Side-chain substitutions in a minibinder against a GIY-YIG nuclease family protein

A surface rich in lysine, arginine and tyrosine poses a mixed chemical problem: its charged and hydroxyl groups need water or polar partners, while its hydrocarbon stems and rings offer nonpolar surface to cover. The site considered here, on a GIY-YIG nuclease family protein from Eubacteriales, was of this kind, with a glutamate set among the basic residues. All structures and effects on binding described below were predicted by computation, and none was measured.

Target sequence: MYYTYILRCSDNSLYTGITADINRRMSEHFSQNEKCAKYTRTHKAAKLESVWISENRATASKLEYHIKQLTKKQKENIISDKSLALLNKIIPIGNYKYSDIELNIQSK

Starting minibinder, 87 residues: GGLTPAEAAEFERLGQQPFDVDDMEEYVRYYREAHRDSREPQVRRDLRELERLFREFKRLVEAGNPRDFREIRRLENQMFHVMFRLD

Modelled complex:
Amino acid sequence: MYYTYILRCSDNSLYTGITADINRRMSEHFSQNEKCAKYTRTHKAAKLESVWISENRATASKLEYHIKQLTKKQKENIISDKSLALLNKIIPIGNYKYSDIELNIQSK
Amino acid sequence: GGLTPAEAAEFERLGQQPFDVDDMEEYVRYYREAHRDSREPQVRRDLRELERLFREFKRLVEAGNPRDFREIRRLENQMFHVMFRLD
Repeated sequence: MYYTYILRCSDNSLYTGITADINRRMSEHFSQNEKCAKYTRTHKAAKLESVWISENRATASKLEYHIKQLTKKQKENIISDKSLALLNKIIPIGNYKYSDIELNIQSK
Repeated sequence: GGLTPAEAAEFERLGQQPFDVDDMEEYVRYYREAHRDSREPQVRRDLRELERLFREFKRLVEAGNPRDFREIRRLENQMFHVMFRLD
């Protein structure tokens, strides 16, 4: 099982990534330790906005790629609508489930 | 060096940041390992191309010149198209 996620940073920018372990990855981003992404080292992660579950790394990375091609407004629409419908003609969006899982995020 | 106001506005409107070099390296490593034992010429060619694209991508991102954002985007797109062929 793999996750594709969208973070909101403190400068209101959006960061997209993937992980096998959503809780560990969010802890890394929010604490800004040496394991967080280069982008979130200089753009402090403020909120996990969207999480999508898929079968494997290849499937998750395909979603990450297509989300990164979108405009910021389109990414905001994914967040607000909790839907990948705008990508329906580009990828098989049925391979992804929106996650409503509460995440344990530890501040450091 | 930096972006002109027009270039900065375009970059911001697209809401893009380059893929993190460490994340992209992990992608390249994944495909290299997944196909390590393949003898198929097309797969071997794709892996060599993926590694070549990654080296250039890394070089540009680490150089930090904001004017390279279009070339970095092009390299990212090319790497993902190769990865999709390897899927």

The binder initially met the target through helices 2 and 4 and the loop preceding helix 2. Each candidate carried substitutions in the binder and was compared with the baseline, the best design up to that point. Substitutions were carried forward only when the candidate ranked better.

1. The first candidate combined A8E in helix 1 with Q16Y in the loop. A8 had no persistent target contact, whereas Q16 hydrogen-bonded to the backbone of target K68. Predicted affinity was essentially unchanged. Neither new residue engaged the target steadily, although binder D22 gained a salt bridge to target R41. The glutamine's hydrogen bond appeared dispensable or compensated elsewhere.

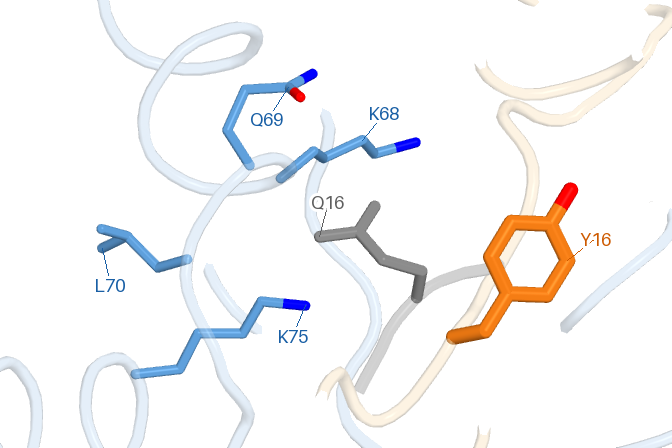
Q16Y near target K68, Q69, L70 and K75, with the old side chain in gray, the new one in orange and target residues in blue. The close-ups each come from a single predicted structure, whose polar contacts are dashed; the text counts only contacts that most of the models share.

2. Y30A removed a helix 2 ring that lay against target R57. Predicted affinity rose, and the candidate became the baseline. Alanine only grazed R57, while binder F80 gained packing against target S61. The smaller side chain may have let the helices settle differently, but the local contacts did not explain the gain.

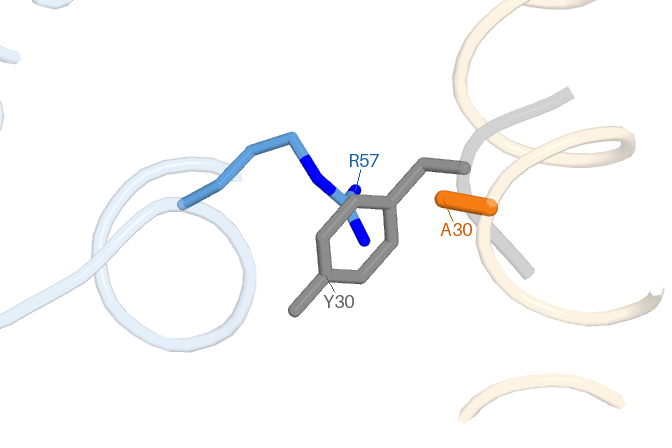
Y30A beside target R57.

3. In helix 1, L14N replaced a leucine that brushed target L70, T71, K72 and K75. The substitution was predicted to be harmless, and the baseline stood. N14 made a backbone hydrogen bond to target K75, an interaction that perhaps offered little over hydration at the edge of the site.

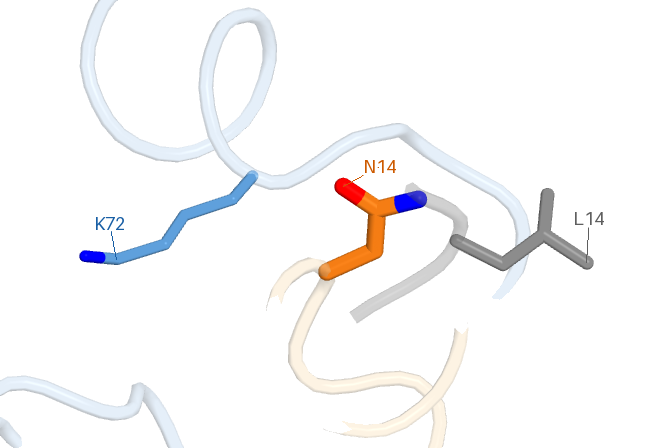
L14N near target K72, with the old binder laid onto the new pose.

4. E76Y placed a ring in helix 4, where glutamate had made marginal contact with target Y65. The candidate ranked level with the baseline. Y76 packed against target K68 and hydrogen-bonded to it, while binder P18 replaced Q17 against target Y15 and Y39. Gains and losses may have cancelled as the loop rearranged.

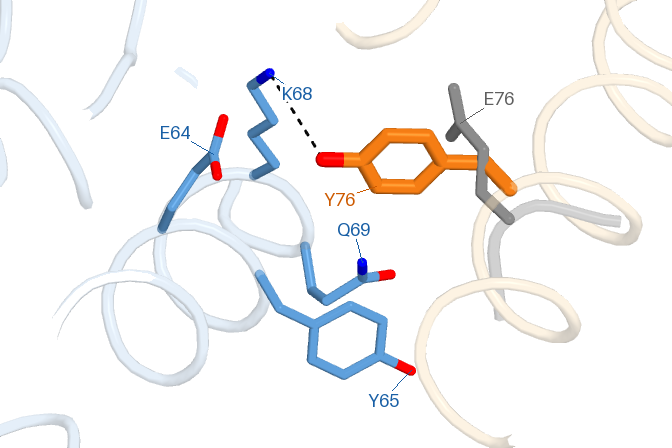
E76Y among target E64, Y65, K68 and Q69.

5. L14P was paired with F80N. L14 lightly touched target L70, T71, K72 and K75, and F80 in helix 4 rested on target S61 and Y65. Predicted affinity fell sharply, and the pair was discarded. No binding arrangement could be modelled with confidence. Proline could have distorted helix 1, and asparagine could have removed important nonpolar packing, but these effects were not separable.

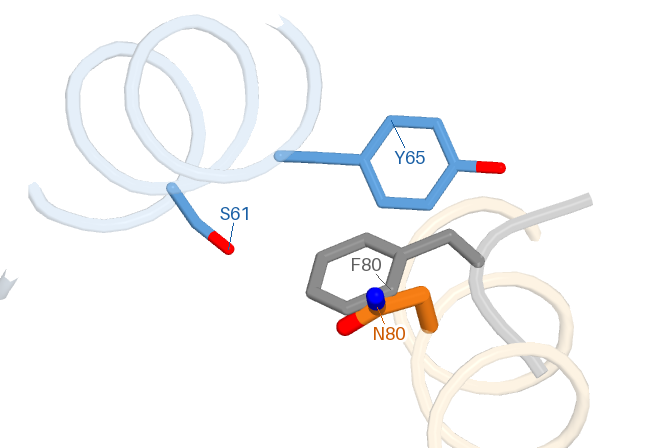
F80N beside target S61 and Y65.

6. F19D exchanged a loop phenylalanine, packed against target E64, Y65 and K68, for a short acidic residue. This was computed to be highly favorable and gave the new baseline. D19 barely reached target Y39, and the binder shifted. Binder D20 and D23 gained contacts with target Y15, and binder Y27 packed against target E64, while hydrogen bonds to target K75 and Y65 were lost. The benefit probably came from releasing the arrangement that F19 had supported, since aspartate itself made so little contact.

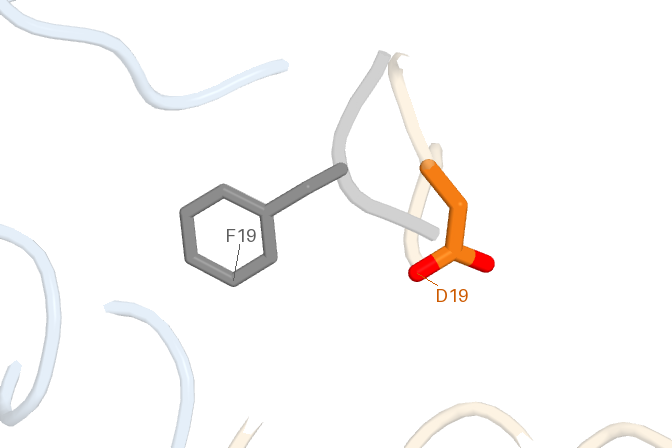
F19D, with the old binder laid onto the new pose and no target residue close enough to be drawn.

7. R13E reversed a charge in helix 1, where arginine lay against target T71 and shared a backbone-to-backbone hydrogen bond with target K72. The reversal was predicted to be tolerated, without advantage. E13 lost the packing but kept the hydrogen bond, consistent with a contact that depended mainly on the main chain.

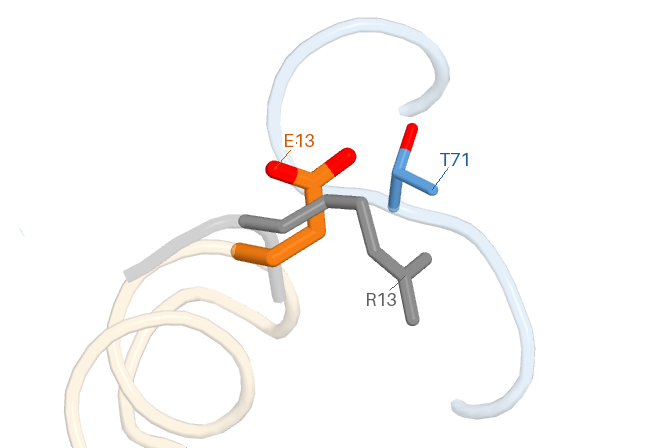
R13E beside target T71.

8. H81W enlarged a helix 4 residue that both packed against target Y65 and hydrogen-bonded to it. The ranking hardly moved. Tryptophan, which like histidine offers a flat ring bearing an NH group, preserved both interactions, and its extra surface apparently found no further partner.

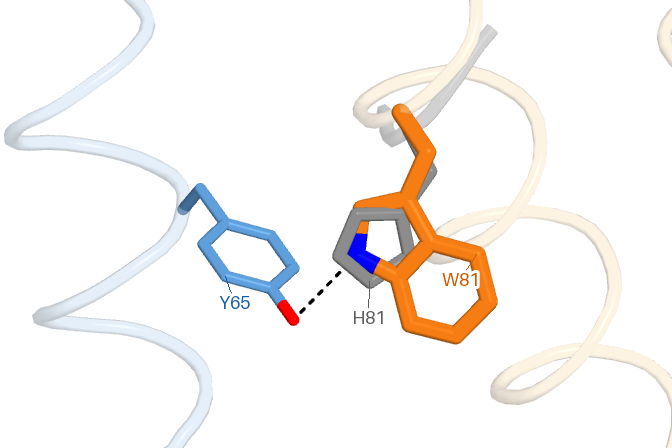
H81W beside target Y65.

9. Y27K and A30Y were introduced together in helix 2. Y27 lay against target I18 and E64 and hydrogen-bonded to the latter, whereas A30 scarcely touched target R57. The pair was predicted to be advantageous and entered the baseline. K27 formed a salt bridge with E64, the restored Y30 covered R57, and binder E26 also paired with R57. These gains seemingly outweighed the like charges brought together, K27 near target R57 and binder D23 near target E64. Neither substitution could be credited alone, and the earlier benefit of removing Y30 suggested that its value depended on context.

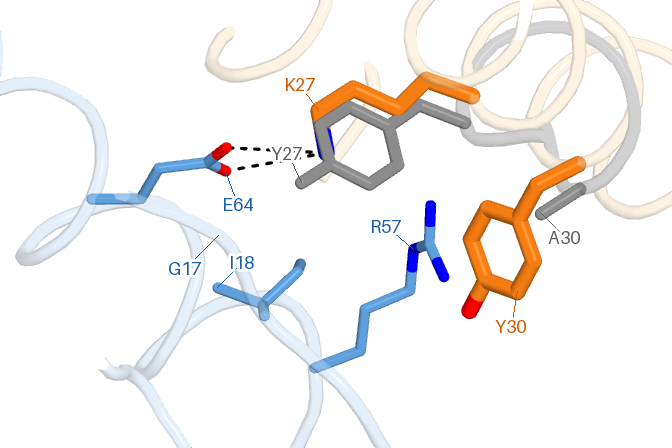
Y27K and A30Y with target G17, I18, R57 and E64.

10. Q17G removed a loop side chain that contacted target Y15, T16 and K68 and hydrogen-bonded to the T16 backbone. Predicted affinity held steady. Glycine only skimmed target Y39, binder E26 lost its salt bridge, and binder F84 gained packing against target S61. Despite its close involvement, the glutamine seemed to contribute little on balance.

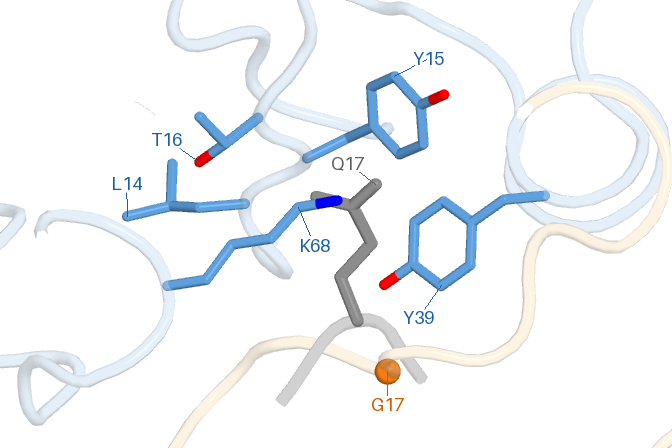
Q17G among target L14, Y15, T16, Y39 and K68.

11. F84I put a branched aliphatic residue in helix 4 in place of a ring seated on target K62 and Y65. The substitution was predicted to be severely damaging and was not retained. I84 made no lasting contact, and the binder moved, bringing its Q16 to target T16 and K68 while its D20 left target Y15. Hydrophobicity alone appeared insufficient here, probably because isoleucine lacked the reach and flat face of phenylalanine.

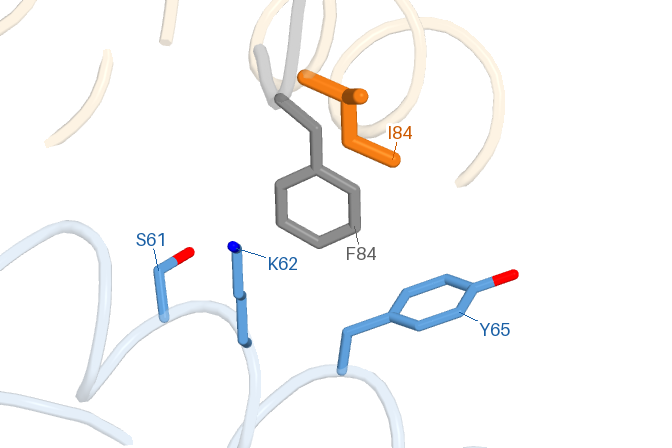
F84I near target S61, K62 and Y65.

12. F11Y added a hydroxyl to a helix 1 residue that had no stable contact with the target. Its computed effect was neutral. Y11 likewise remained unengaged, so the hydroxyl presumably had nothing to add to the interface.

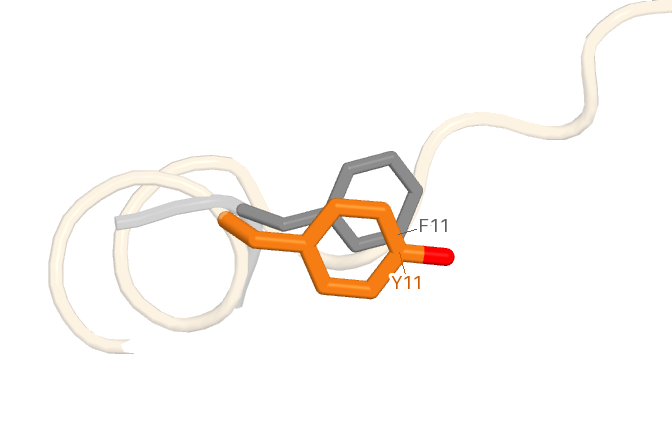
F11Y, with no target residue near enough to be drawn.

13. F80V was combined with D87V. In this baseline F80 lay across target E64, Y65 and K68, and the terminal D87 rested against target A58. The candidate ranked far worse and was set aside. Neither valine held a target contact, the binder shifted, and its D20 lost a hydrogen bond to target Y15. Together with candidate 5, this suggested a need for a large ring at position 80, although F80 had been changed alongside another residue in both cases.

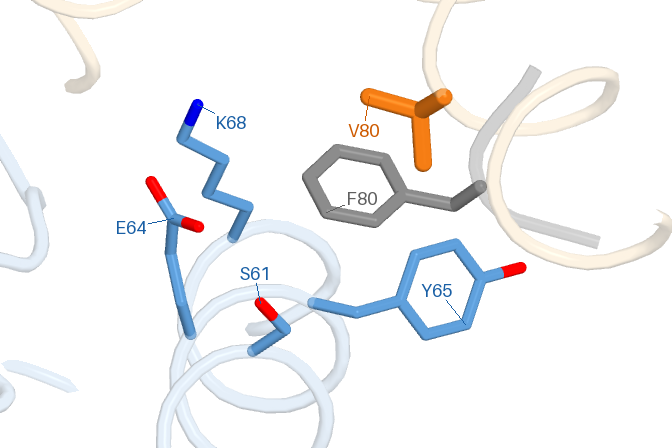
F80V near target S61, E64, Y65 and K68.

14. D19Y returned an aromatic ring to the loop, where aspartate had only glancing contact with target Y39. Predicted affinity stayed about the same, so D19 remained. Tyrosine touched Y39 just as lightly and did not recover the former contacts of F19. The gain in candidate 6 therefore seemed to reflect the altered binding arrangement, which in this background required neither a negative charge nor a small residue at position 19.

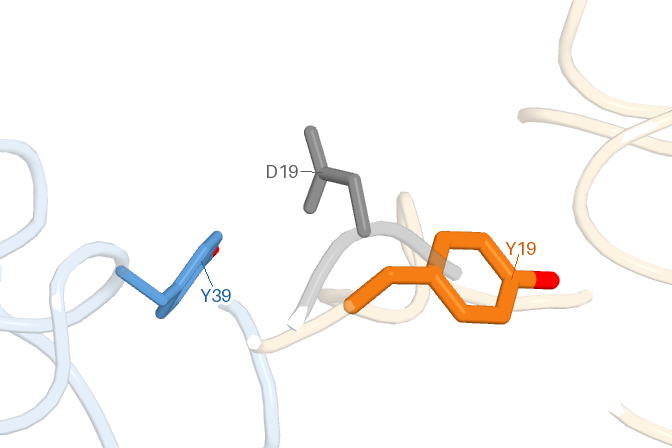
D19Y beside target Y39.

15. E12D shortened a helix 1 residue that grazed target K72, and Y30E replaced the ring lying on target R57. The combination was computed to be unfavorable and was dropped. D12 remained peripheral. Binder E30 and D87 both formed salt bridges with R57, and binder Y31 also engaged it, but the bridge from binder E26 disappeared. Acidic groups may have competed for the same arginine without repaying the lost ring packing, although a contribution from E12D could not be excluded.

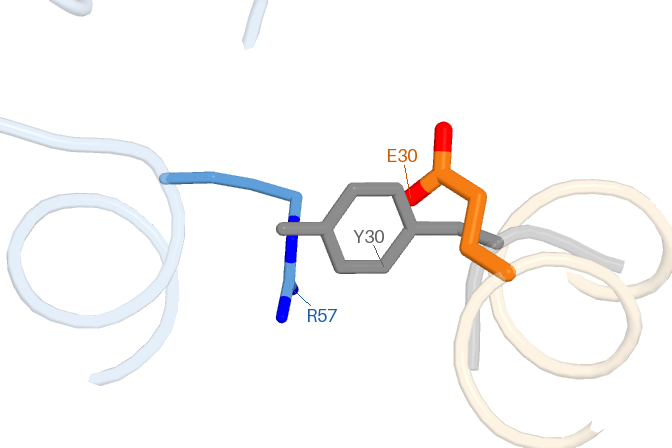
Y30E beside target R57.

16. Q17G was tried with E76D. Q17 contacted target Y15, T16 and K68, and E76 in helix 4 by then formed a salt bridge with K68. The pair was predicted to be harmless but brought no gain. G17 barely met target Y39, D76 no longer bridged to K68, and binder F84 again gained packing against target S61. The salt bridge was probably worth little, as is common for ion pairs accessible to water.

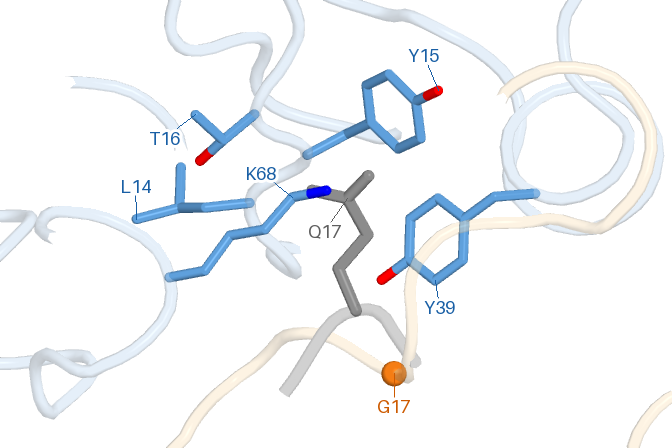
Q17G with target L14, Y15, T16, Y39 and K68.

The best design overall was candidate 9, which ranked far better than the start and had a confidently predicted interface. Because position 30 had returned to tyrosine, it differed from the starting sequence only by F19D and Y27K.

Final sequence: GGLTPAEAAEFERLGQQPDDVDDMEEKVRYYREAHRDSREPQVRRDLRELERLFREFKRLVEAGNPRDFREIRRLENQMFHVMFRLD

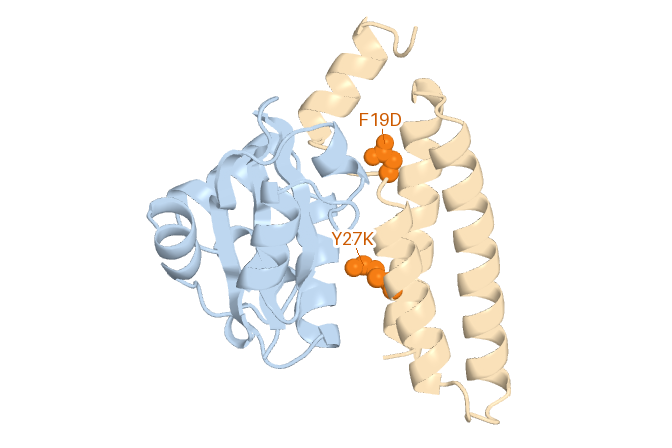
The whole final complex, with the target in pale blue, the binder in pale orange and side chains that differ from the start as orange spheres.

The predictions favored a binder that presented aromatic side chains from helix 4 to target Y65 and the neighboring K62, E64 and K68. The evidence was direct for binder F84 and suggestive for F80, while position 81 accepted either histidine or tryptophan. On helix 2, the favored combination was a lysine at 27 facing target E64 and a tyrosine at 30 lying on target R57, with binder E26 paired to the same arginine. Alanine had ranked better at 30 in the starting background, so that preference was conditional.

In the loop, the predictions favored a residue at 19, whether aspartate or tyrosine, that stayed clear of the target's Y65 patch, in an arrangement that placed binder D20 against target Y15. Binder positions 11, 13, 17 and 76 tolerated the substitutions tried, even where hydrogen bonds or salt bridges were lost. The changes to avoid were smaller, nonaromatic residues at 84 and probably 80 and, less certainly, proline within helix 1 and additional acidic groups crowded around target R57.